A minibinder for a bacterial ImmA/IrrE family metallo-endopeptidase

The binder covers a patch of β-strands and neighboring loops on its target, a bacterial metallo-endopeptidase of the ImmA/IrrE family. Aromatic and aliphatic side chains make up much of this surface, with charged groups around them. All structures and changes in binding described here come from calculation, and none has been checked by experiment.

Target sequence: MISKQASILPRRLIRRYHTNDPFEIAAALDITVMERSDFQRQKGAFKVVLHNSFIFINATMSNEMKRIVCAHELGHALLHRSLGKTQECLMEFELFNITNSTEYEANLFAANLLLDDQSIESLIQDGFDVVQIARSLGTNVNLLLLKLQQMNNDNHLHLPDMPSRNFLGTISDDAGHL

Starting binder, 68 residues: MTRRELVMAIAELVARYWYRAVFGGRDPSLVDELENIEDDADDETLEEILAILEAEEAAEDDDDDDDQ

Predicted starting complex, target first:
């Protein structure tokens, strides 16, 4: 069962702090973010130590991926704090793992924090396919697909007269770079 | 240092040790011993713990991570 907080809380944070930057939001919430270059394959992790929340980010990732991973771990810090002793972000961020609701909720939190419904709808109305939308928004295609799936399930996705079959376009896969 | 500052300094060093232990394939048992220090430790005890952790961090000559 998926918590509605994964959709609601990102919007509240953006309104309160006037930013969707997960690094700025983490700082505002007294969550310490540490970038580390000695990760092997992991992208990030979340840990609670002495009642303080810590987010670890693989420093070798692109700035785009760092933002996504930081938002994902911020989701754990806010939705799953009790899991902070053993929670790790997997190195692959291509997971739409609906059988692991904890990771799905963190990905949904990140998608709702980083991706604005109106911006996505505007690009769809302009005829962009999913790869073009991801490039325009500076985001990962897999995160965008997750967001689109959620928007469609909530009946918030207003598709224009464009051919839906070609909407997905060519999907970029950059998992080997992280 | 205030008590809050002492706890945060300790927590940061413990979190860095935990990270190295978990991702470096080392035993994180020291982290478990220090984790969740309750509020009944007085400030003097926290200062001693911090000094020990800082001395261990300063003695570390393995610096192939980016915590510099």
């Amino acid at each position: 069962m998926i918590s509605k907080q994964a959709s609601i809380l990102p919007r509240r944070l953006i309104r309160r702090y006037h930013t969707n930057d997960p690094f700025e939001i983490a700082a505002a919430l007294d969550i310490t973010v540490m970038e580390r270059s000695d990760f092997q394959r992991q992208k990030g992790a979340f840990k609670v130590v002495l009642h303080n929340s810590f987010i670890f980010i693989n420093a070798t990732m692109s700035n785009e991926m760092k933002r996504i991973v930081c938002a994902h771990e911020l989701g754990h810090a806010l939705l799953h704090r009790s899991l902070g002793k053993t929670q790790e972000c997997l190195m692959e961020f291509e997971l739409f793992n609906i059988t692991n609701s904890t990771e799905y909720e963190a990905n949904l939190f990140a998608a709702n924090l980083l991706l604005d419904d109106q911006s996505i709808e505007s690009l769809i109305q302009d005829g962009f396919d999913v790869v073009q939308i991801a490039r325009s928004l500076g985001t990962n295609v897999n995160l965008l697909l997750l967001k689109l799936q959620q928007m469609n399930n909530d009946n918030h996705l207003h598709l224009p007269d464009m051919p839906s079959r070609n909407f997905l376009g060519t999907i970029s896969d950059d998992a080997g770079h992280l | 240092m205030t008590r809050r500052e002492l706890v945060m300094a300790i927590a940061e060093l413990v979190a860095r040790y935990w990270y190295r232990a978990v991702f470096g394939g080392r035993d994180p048992s020291l982290v478990d011993e220090l984790e969740n220090i309750e509020d009944d430790a007085d400030d003097e005890t926290l200062e001693e713990i911090l000094a020990i952790l800082e001395a261990e961090e300063a003695a570390e000559d393995d610096d192939d991570d980016d915590d510099q």

The binder's first helix lies across the target's M34, V49, L50, F54 and F56, reaching from D30 at one end to F39 at the other. From the second helix, binder E35 forms a salt bridge with target K47. Mutations always refer to the binder, and each variant is made from, and compared with, the baseline, the best design up to that point.

1. A15I with N36S leaves predicted binding essentially unchanged, and the starting design remains the baseline. Binder A15 rests against target F54, while N36 in the second helix has no stable partner. The variant cannot be placed reliably, so the fit of the bulkier isoleucine is unknown.

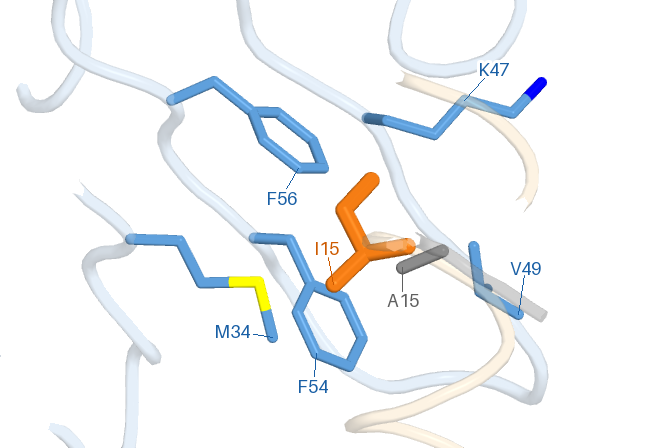
A15I overlaid on the earlier design's pose near target M34, K47, V49, F54 and F56, with the old side chain gray, the new one orange and target residues blue. Only one of the repeated predictions is pictured each time, with dashes for its possible hydrogen bonds; the description keeps to bonds found in a majority of the models.

2. V22T with D66E ranks about level with the baseline and is not kept. Neither the first-helix valine nor the aspartate in the binder's acidic tail has a lasting contact with the target. The variant's placement is again too uncertain to interpret.

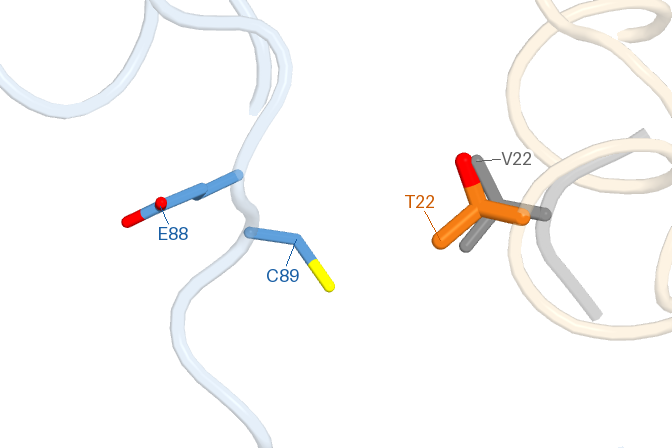
V22T beside target E88 and C89.

3. E12Y with R16Q ranks higher and becomes the baseline. Binder Y12 lies against target M34 and F54 as the glutamate did, but an aromatic ring should suit these nonpolar neighbors better. Binder R16 touched M34, whereas Q16 hydrogen-bonds to target R36 and carries no positive charge to oppose it. Either mutation could account for the gain.

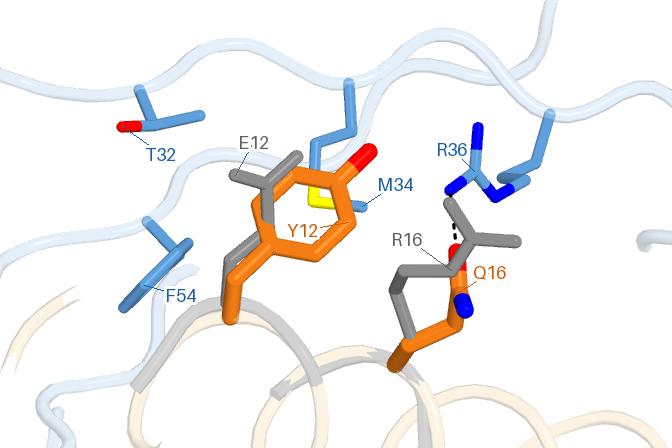
E12Y and R16Q with target T32, M34, R36 and F54.

4. F23H with I37L is computed to be unfavorable and is dropped. Binder F23 nestles among target F39, Q42, A45 and C89. Histidine keeps only F39 of these and adds a hydrogen bond to the backbone of target D38. In a binder loop, L37 loses the isoleucine's contact with target L50. Reduced nonpolar coverage is a plausible cause, despite some new contacts elsewhere.

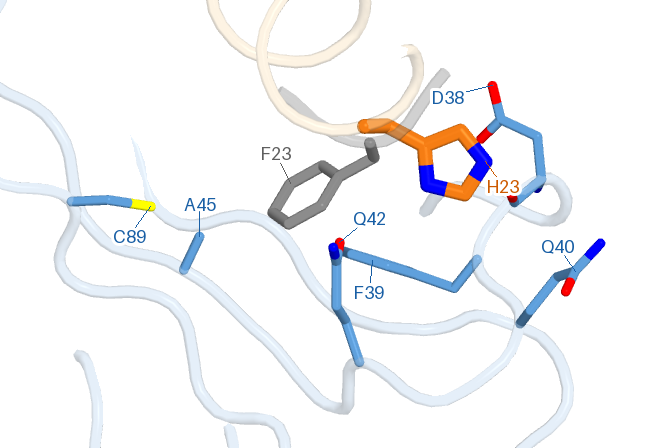
F23H among target D38, F39, Q40, Q42, A45 and C89.

5. Y19F with L34V gives a better predicted binder, and both are carried forward. Binder F19 retains the tyrosine's contacts with target R36, D38, F39 and F56, giving up the hydrogen bond to D38. That bond therefore appears dispensable. In the second helix, V34 reaches target L50, which the leucine did not, while binder I37 lets go of it.

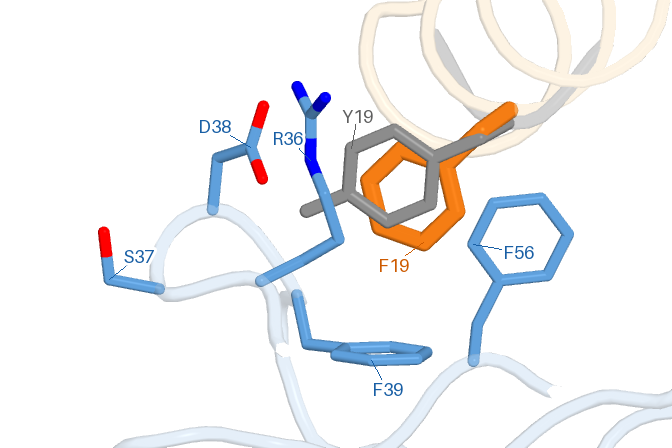
Y19F with target R36, S37, D38, F39 and F56.

6. D43N with D65A is neutral in the calculation, so the baseline stands. Both positions belong to the binder's third helix, and neither engages the target before or after mutation. Removing these distant negative charges has no evident effect here.

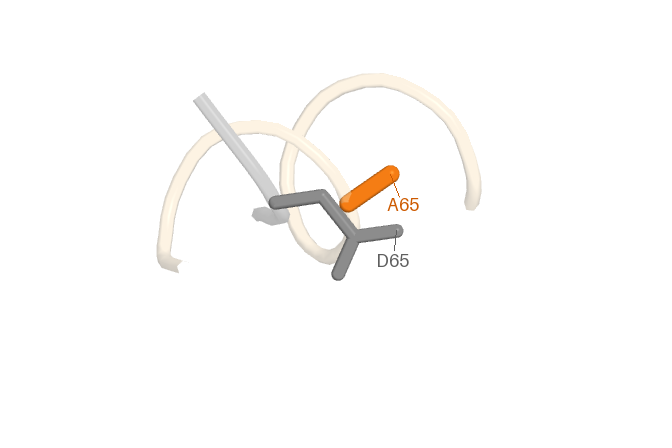
D65A, with no target residue near enough to be drawn.

7. M8Q with Y12W makes little difference to predicted binding and is not retained. Binder M8 leans on target N52 and F54, while glutamine only grazes N52. Tryptophan covers target M34 and F54 as tyrosine does. Position 12 seems to accept either ring, although opposing effects of the two mutations could cancel.

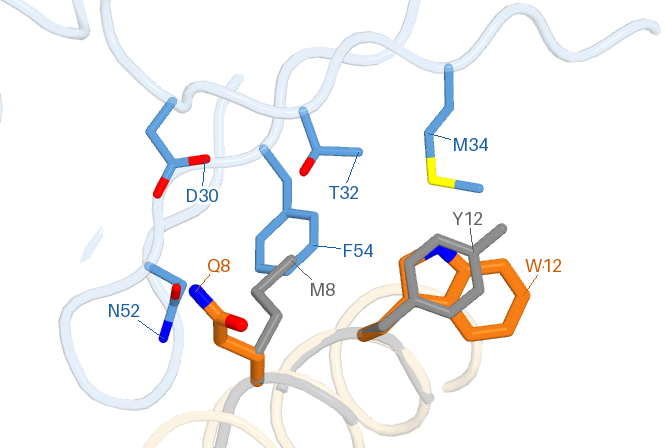
Y12W and M8Q near target D30, T32, M34, N52 and F54.

8. A15M with W18Y is disfavored by the calculation and set aside. Binder W18 spans target A45, K47, F56 and Q87, but tyrosine merely brushes Q87 and M91. Methionine at position 15 meets target F56 instead of F54, and the whole binder shifts, parting its Y12 from F54. Added bulk at 15, the smaller ring at 18, or both may be responsible.

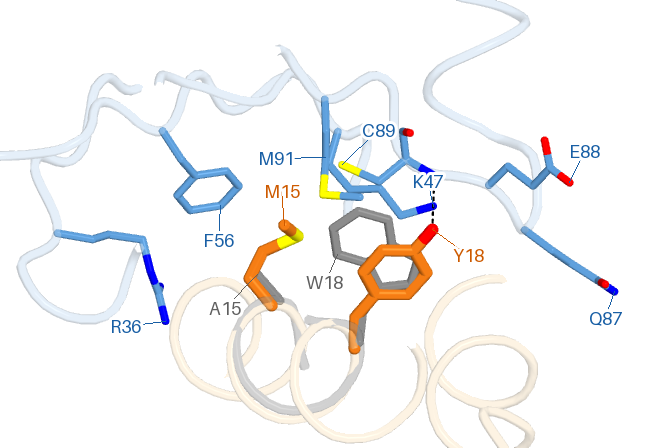
W18Y and A15M, with the old binder overlaid on the new pose, near target R36, K47, F56, Q87, E88, C89 and M91.

9. V22E with D43N ranks about the same as the baseline, which is retained. Glutamate gives up the valine's contact with target Q87, and binder position 43 stays out of the interface. Binder W18 picks up target K85, with no apparent net benefit.

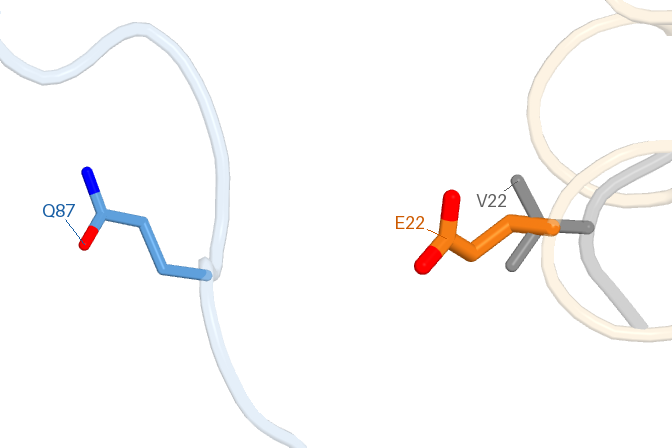
V22E beside target Q87.

10. With M8K and D64L, predicted binding is effectively unchanged, and neither is kept. Binder K8 exchanges the methionine's contacts with target N52 and F54 for a salt bridge to D30, while position 64 remains unengaged. The bridge between binder E35 and target K47 disappears, so gains and losses may balance.

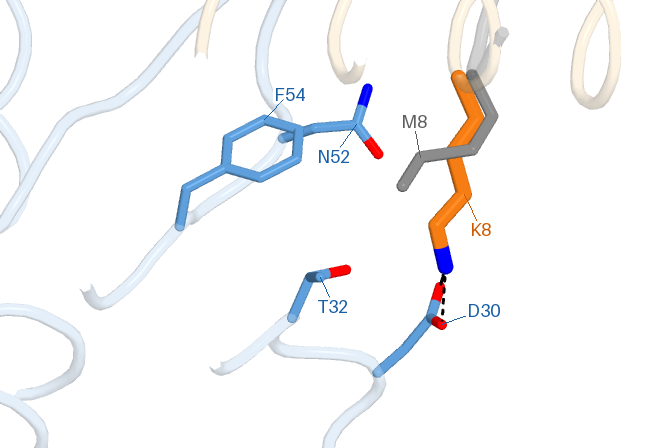
M8K with target D30, T32, N52 and F54.

11. Q16M with F19R ranks far lower and is discarded. Binder M16 touches target M34 and R36 but cannot make the glutamine's hydrogen bond to R36. R19 preserves much of the phenylalanine's footprint and pairs with target D38, yet it brings a positive charge close to R36. Repulsion and the lost aromatic ring probably outweigh the new ion pair, though Q16M and the accompanying loss of the bridge to target K47 may contribute.

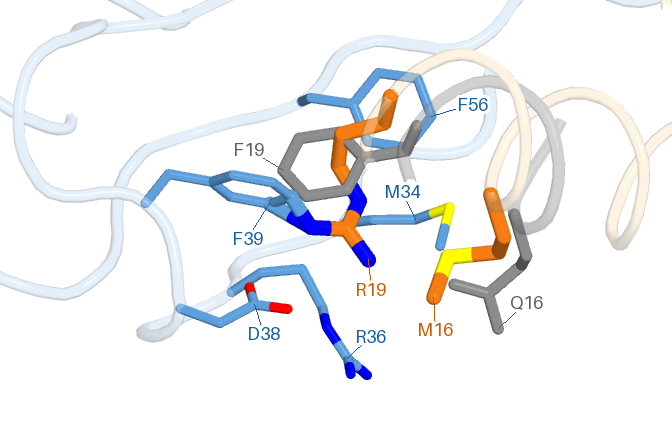
F19R and Q16M with target M34, R36, D38, F39 and F56.

12. V14T with R20N is computed to be favorable and sets a new baseline. Threonine, similar in shape to valine, maintains the contact with target V49. Binder R20 sat near the like charge of target R36, whereas N20 hydrogen-bonds to it. Replacing repulsion with a hydrogen bond is the likelier explanation, although the mutations are not tested separately.

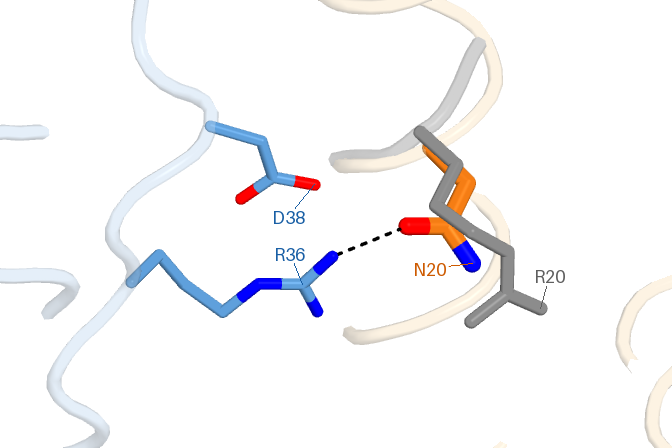
R20N beside target R36 and D38.

13. A11V with V22T yields a poorer predicted binder, and the baseline holds. Binder V11 adds target L50 to the alanine's partners, V49, N52 and F54. However, binder V7 and I10 lose L50, and Y12 loses target T32, suggesting that the branched side chain props the helix away from the surface. T22 forfeits only a faint contact with target Q87.

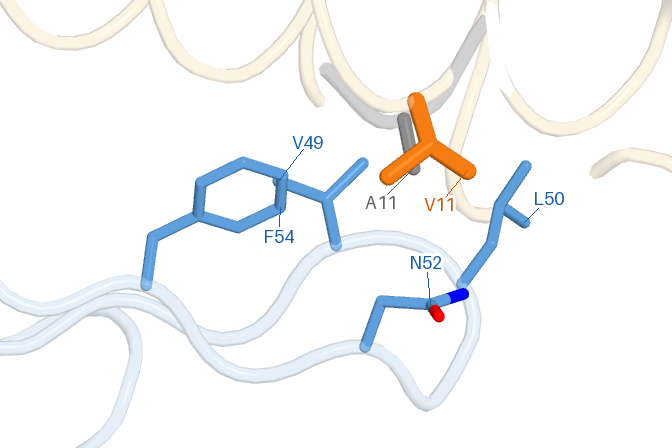
A11V among target V49, L50, N52 and F54.

14. For A15W with F19Y, predicted binding is sharply reduced, and the pair is abandoned. In the baseline, binder A15 faces target F54 and F19 lies among R36, D38, F39 and F56, but the variant has no dependable modelled position. Since earlier baselines accommodated Y19, crowding by tryptophan is the stronger suspect.

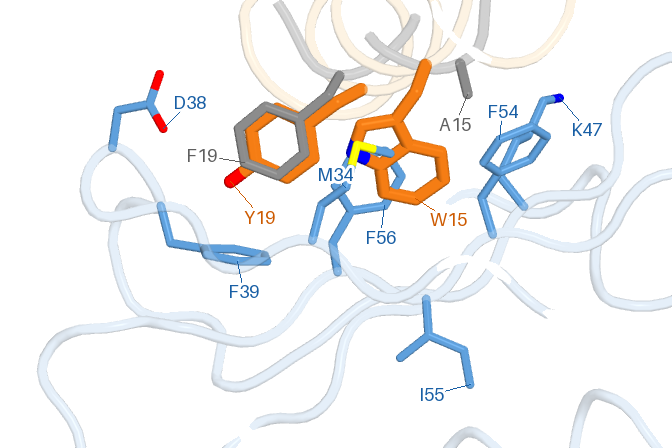
A15W and F19Y overlaid on the earlier design's pose near target M34, D38, F39, K47, F54, I55 and F56.

15. W18L with V22I is strongly disfavored by the calculation and goes no further. Binder L18 keeps target K47 and reaches L90, but loses the tryptophan's hold on A45 and F56. I22, in place of a valine that skimmed target Q87, meets L90 and M91. As in variant 8, a smaller residue at 18 accompanies a decline, which suggests that the broad indole ring matters.

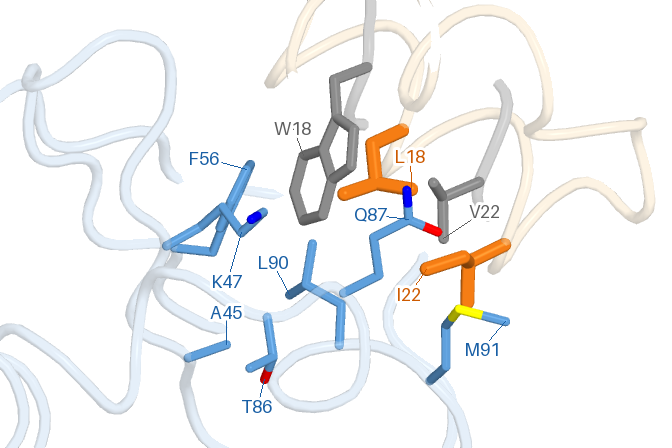
W18L and V22I with target A45, K47, F56, T86, Q87, L90 and M91.

16. V7G with E35N ranks lower and is not adopted. Glycine loses most of the valine's contact with target L50 and generally destabilizes helices. Asparagine gives up the salt bridge to target K47 and only skims V48, V49 and L50. Variant 10 lost that bridge without a net penalty, so it may not be the whole explanation.

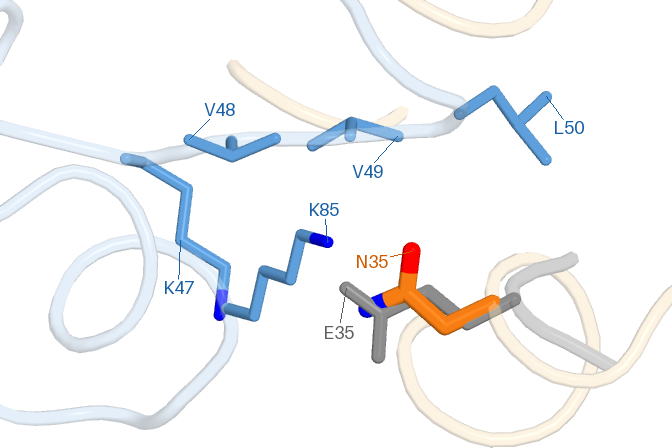
E35N near target K47, V48, V49, L50 and K85.

17. V22L with F23W is neither favored nor disfavored, and the baseline stays. Binder W23 keeps target F39 and Q42, adds Q40 and M91, and hydrogen-bonds to the D38 backbone. L22 reaches M91 and takes over the phenylalanine's contact with C89, while binder F19 loses D38. The same backbone bond formed in variant 4, so the better result here may reflect fuller nonpolar coverage.

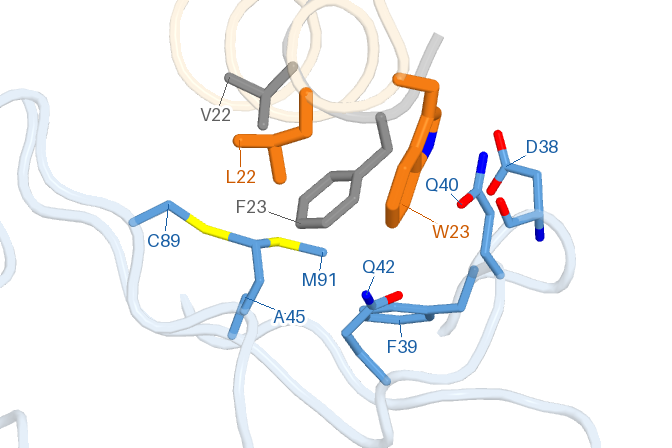
F23W and V22L with target D38, F39, Q40, Q42, A45, C89 and M91.

18. With V22E and D65A, predicted binding is improved, and both are kept. Binder E22 loses the valine's slight touch on target Q87, position 65 stays clear of the target, and binder A11 parts from target N52. These contacts do not explain the gain. Each mutation also appeared in a neutral variant, paired with D43N on an earlier baseline.

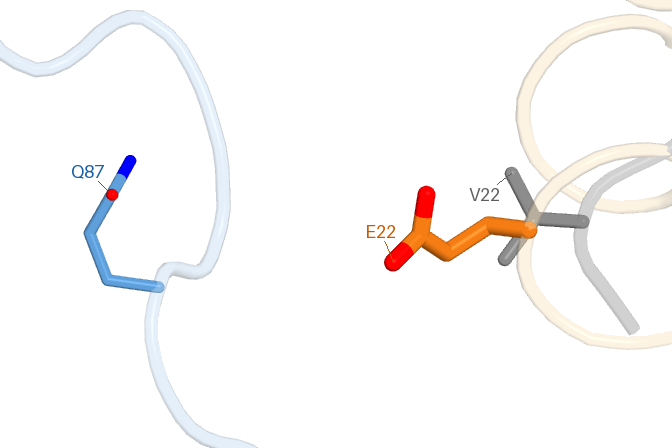
V22E next to target Q87.

Variant 18 is the best design overall. It ranks far above the start, has a confidently modelled interface, and carries E12Y, V14T, R16Q, Y19F, R20N, V22E, L34V and D65A.

Final binder: MTRRELVMAIAYLTAQYWFNAEFGGRDPSLVDEVENIEDDADDETLEEILAILEAEEAAEDDDDADDQ

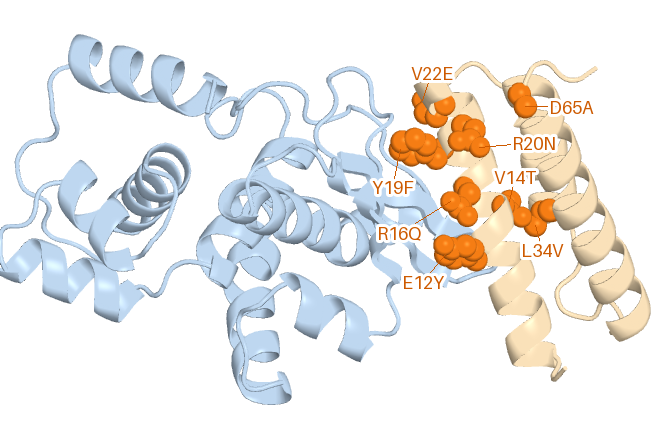
The final complex, with the target pale blue, the binder pale orange and side chains that differ from the start shown as orange spheres.

On this target, the predictions favor a helix that presents aromatic side chains to the strands and adjoining loop. Binder position 12 takes tyrosine or tryptophan over target M34 and F54, W18 covers A45, K47 and F56, and F19 and a large ring at 23 meet F39. Alanines at binder positions 11 and 15 appear to let the helix lie close to target F54. Binder V7, I10 and V34 surround target L50, and T14 meets V49.

Near target R36, the calculations favor neutral hydrogen-bonding side chains, as in binder Q16 and N20. At the margins, binder E35 pairs with target K47 and binder D39 hydrogen-bonds to target H51, while binder positions 8 and 22 accept varied chemistry. The predictions argue against positive charge beside target R36, added bulk at binder positions 11 and 15, a smaller side chain at 18 or 23, and possibly glycine at 7. Because the mutations come in pairs, each of these preferences remains an inference.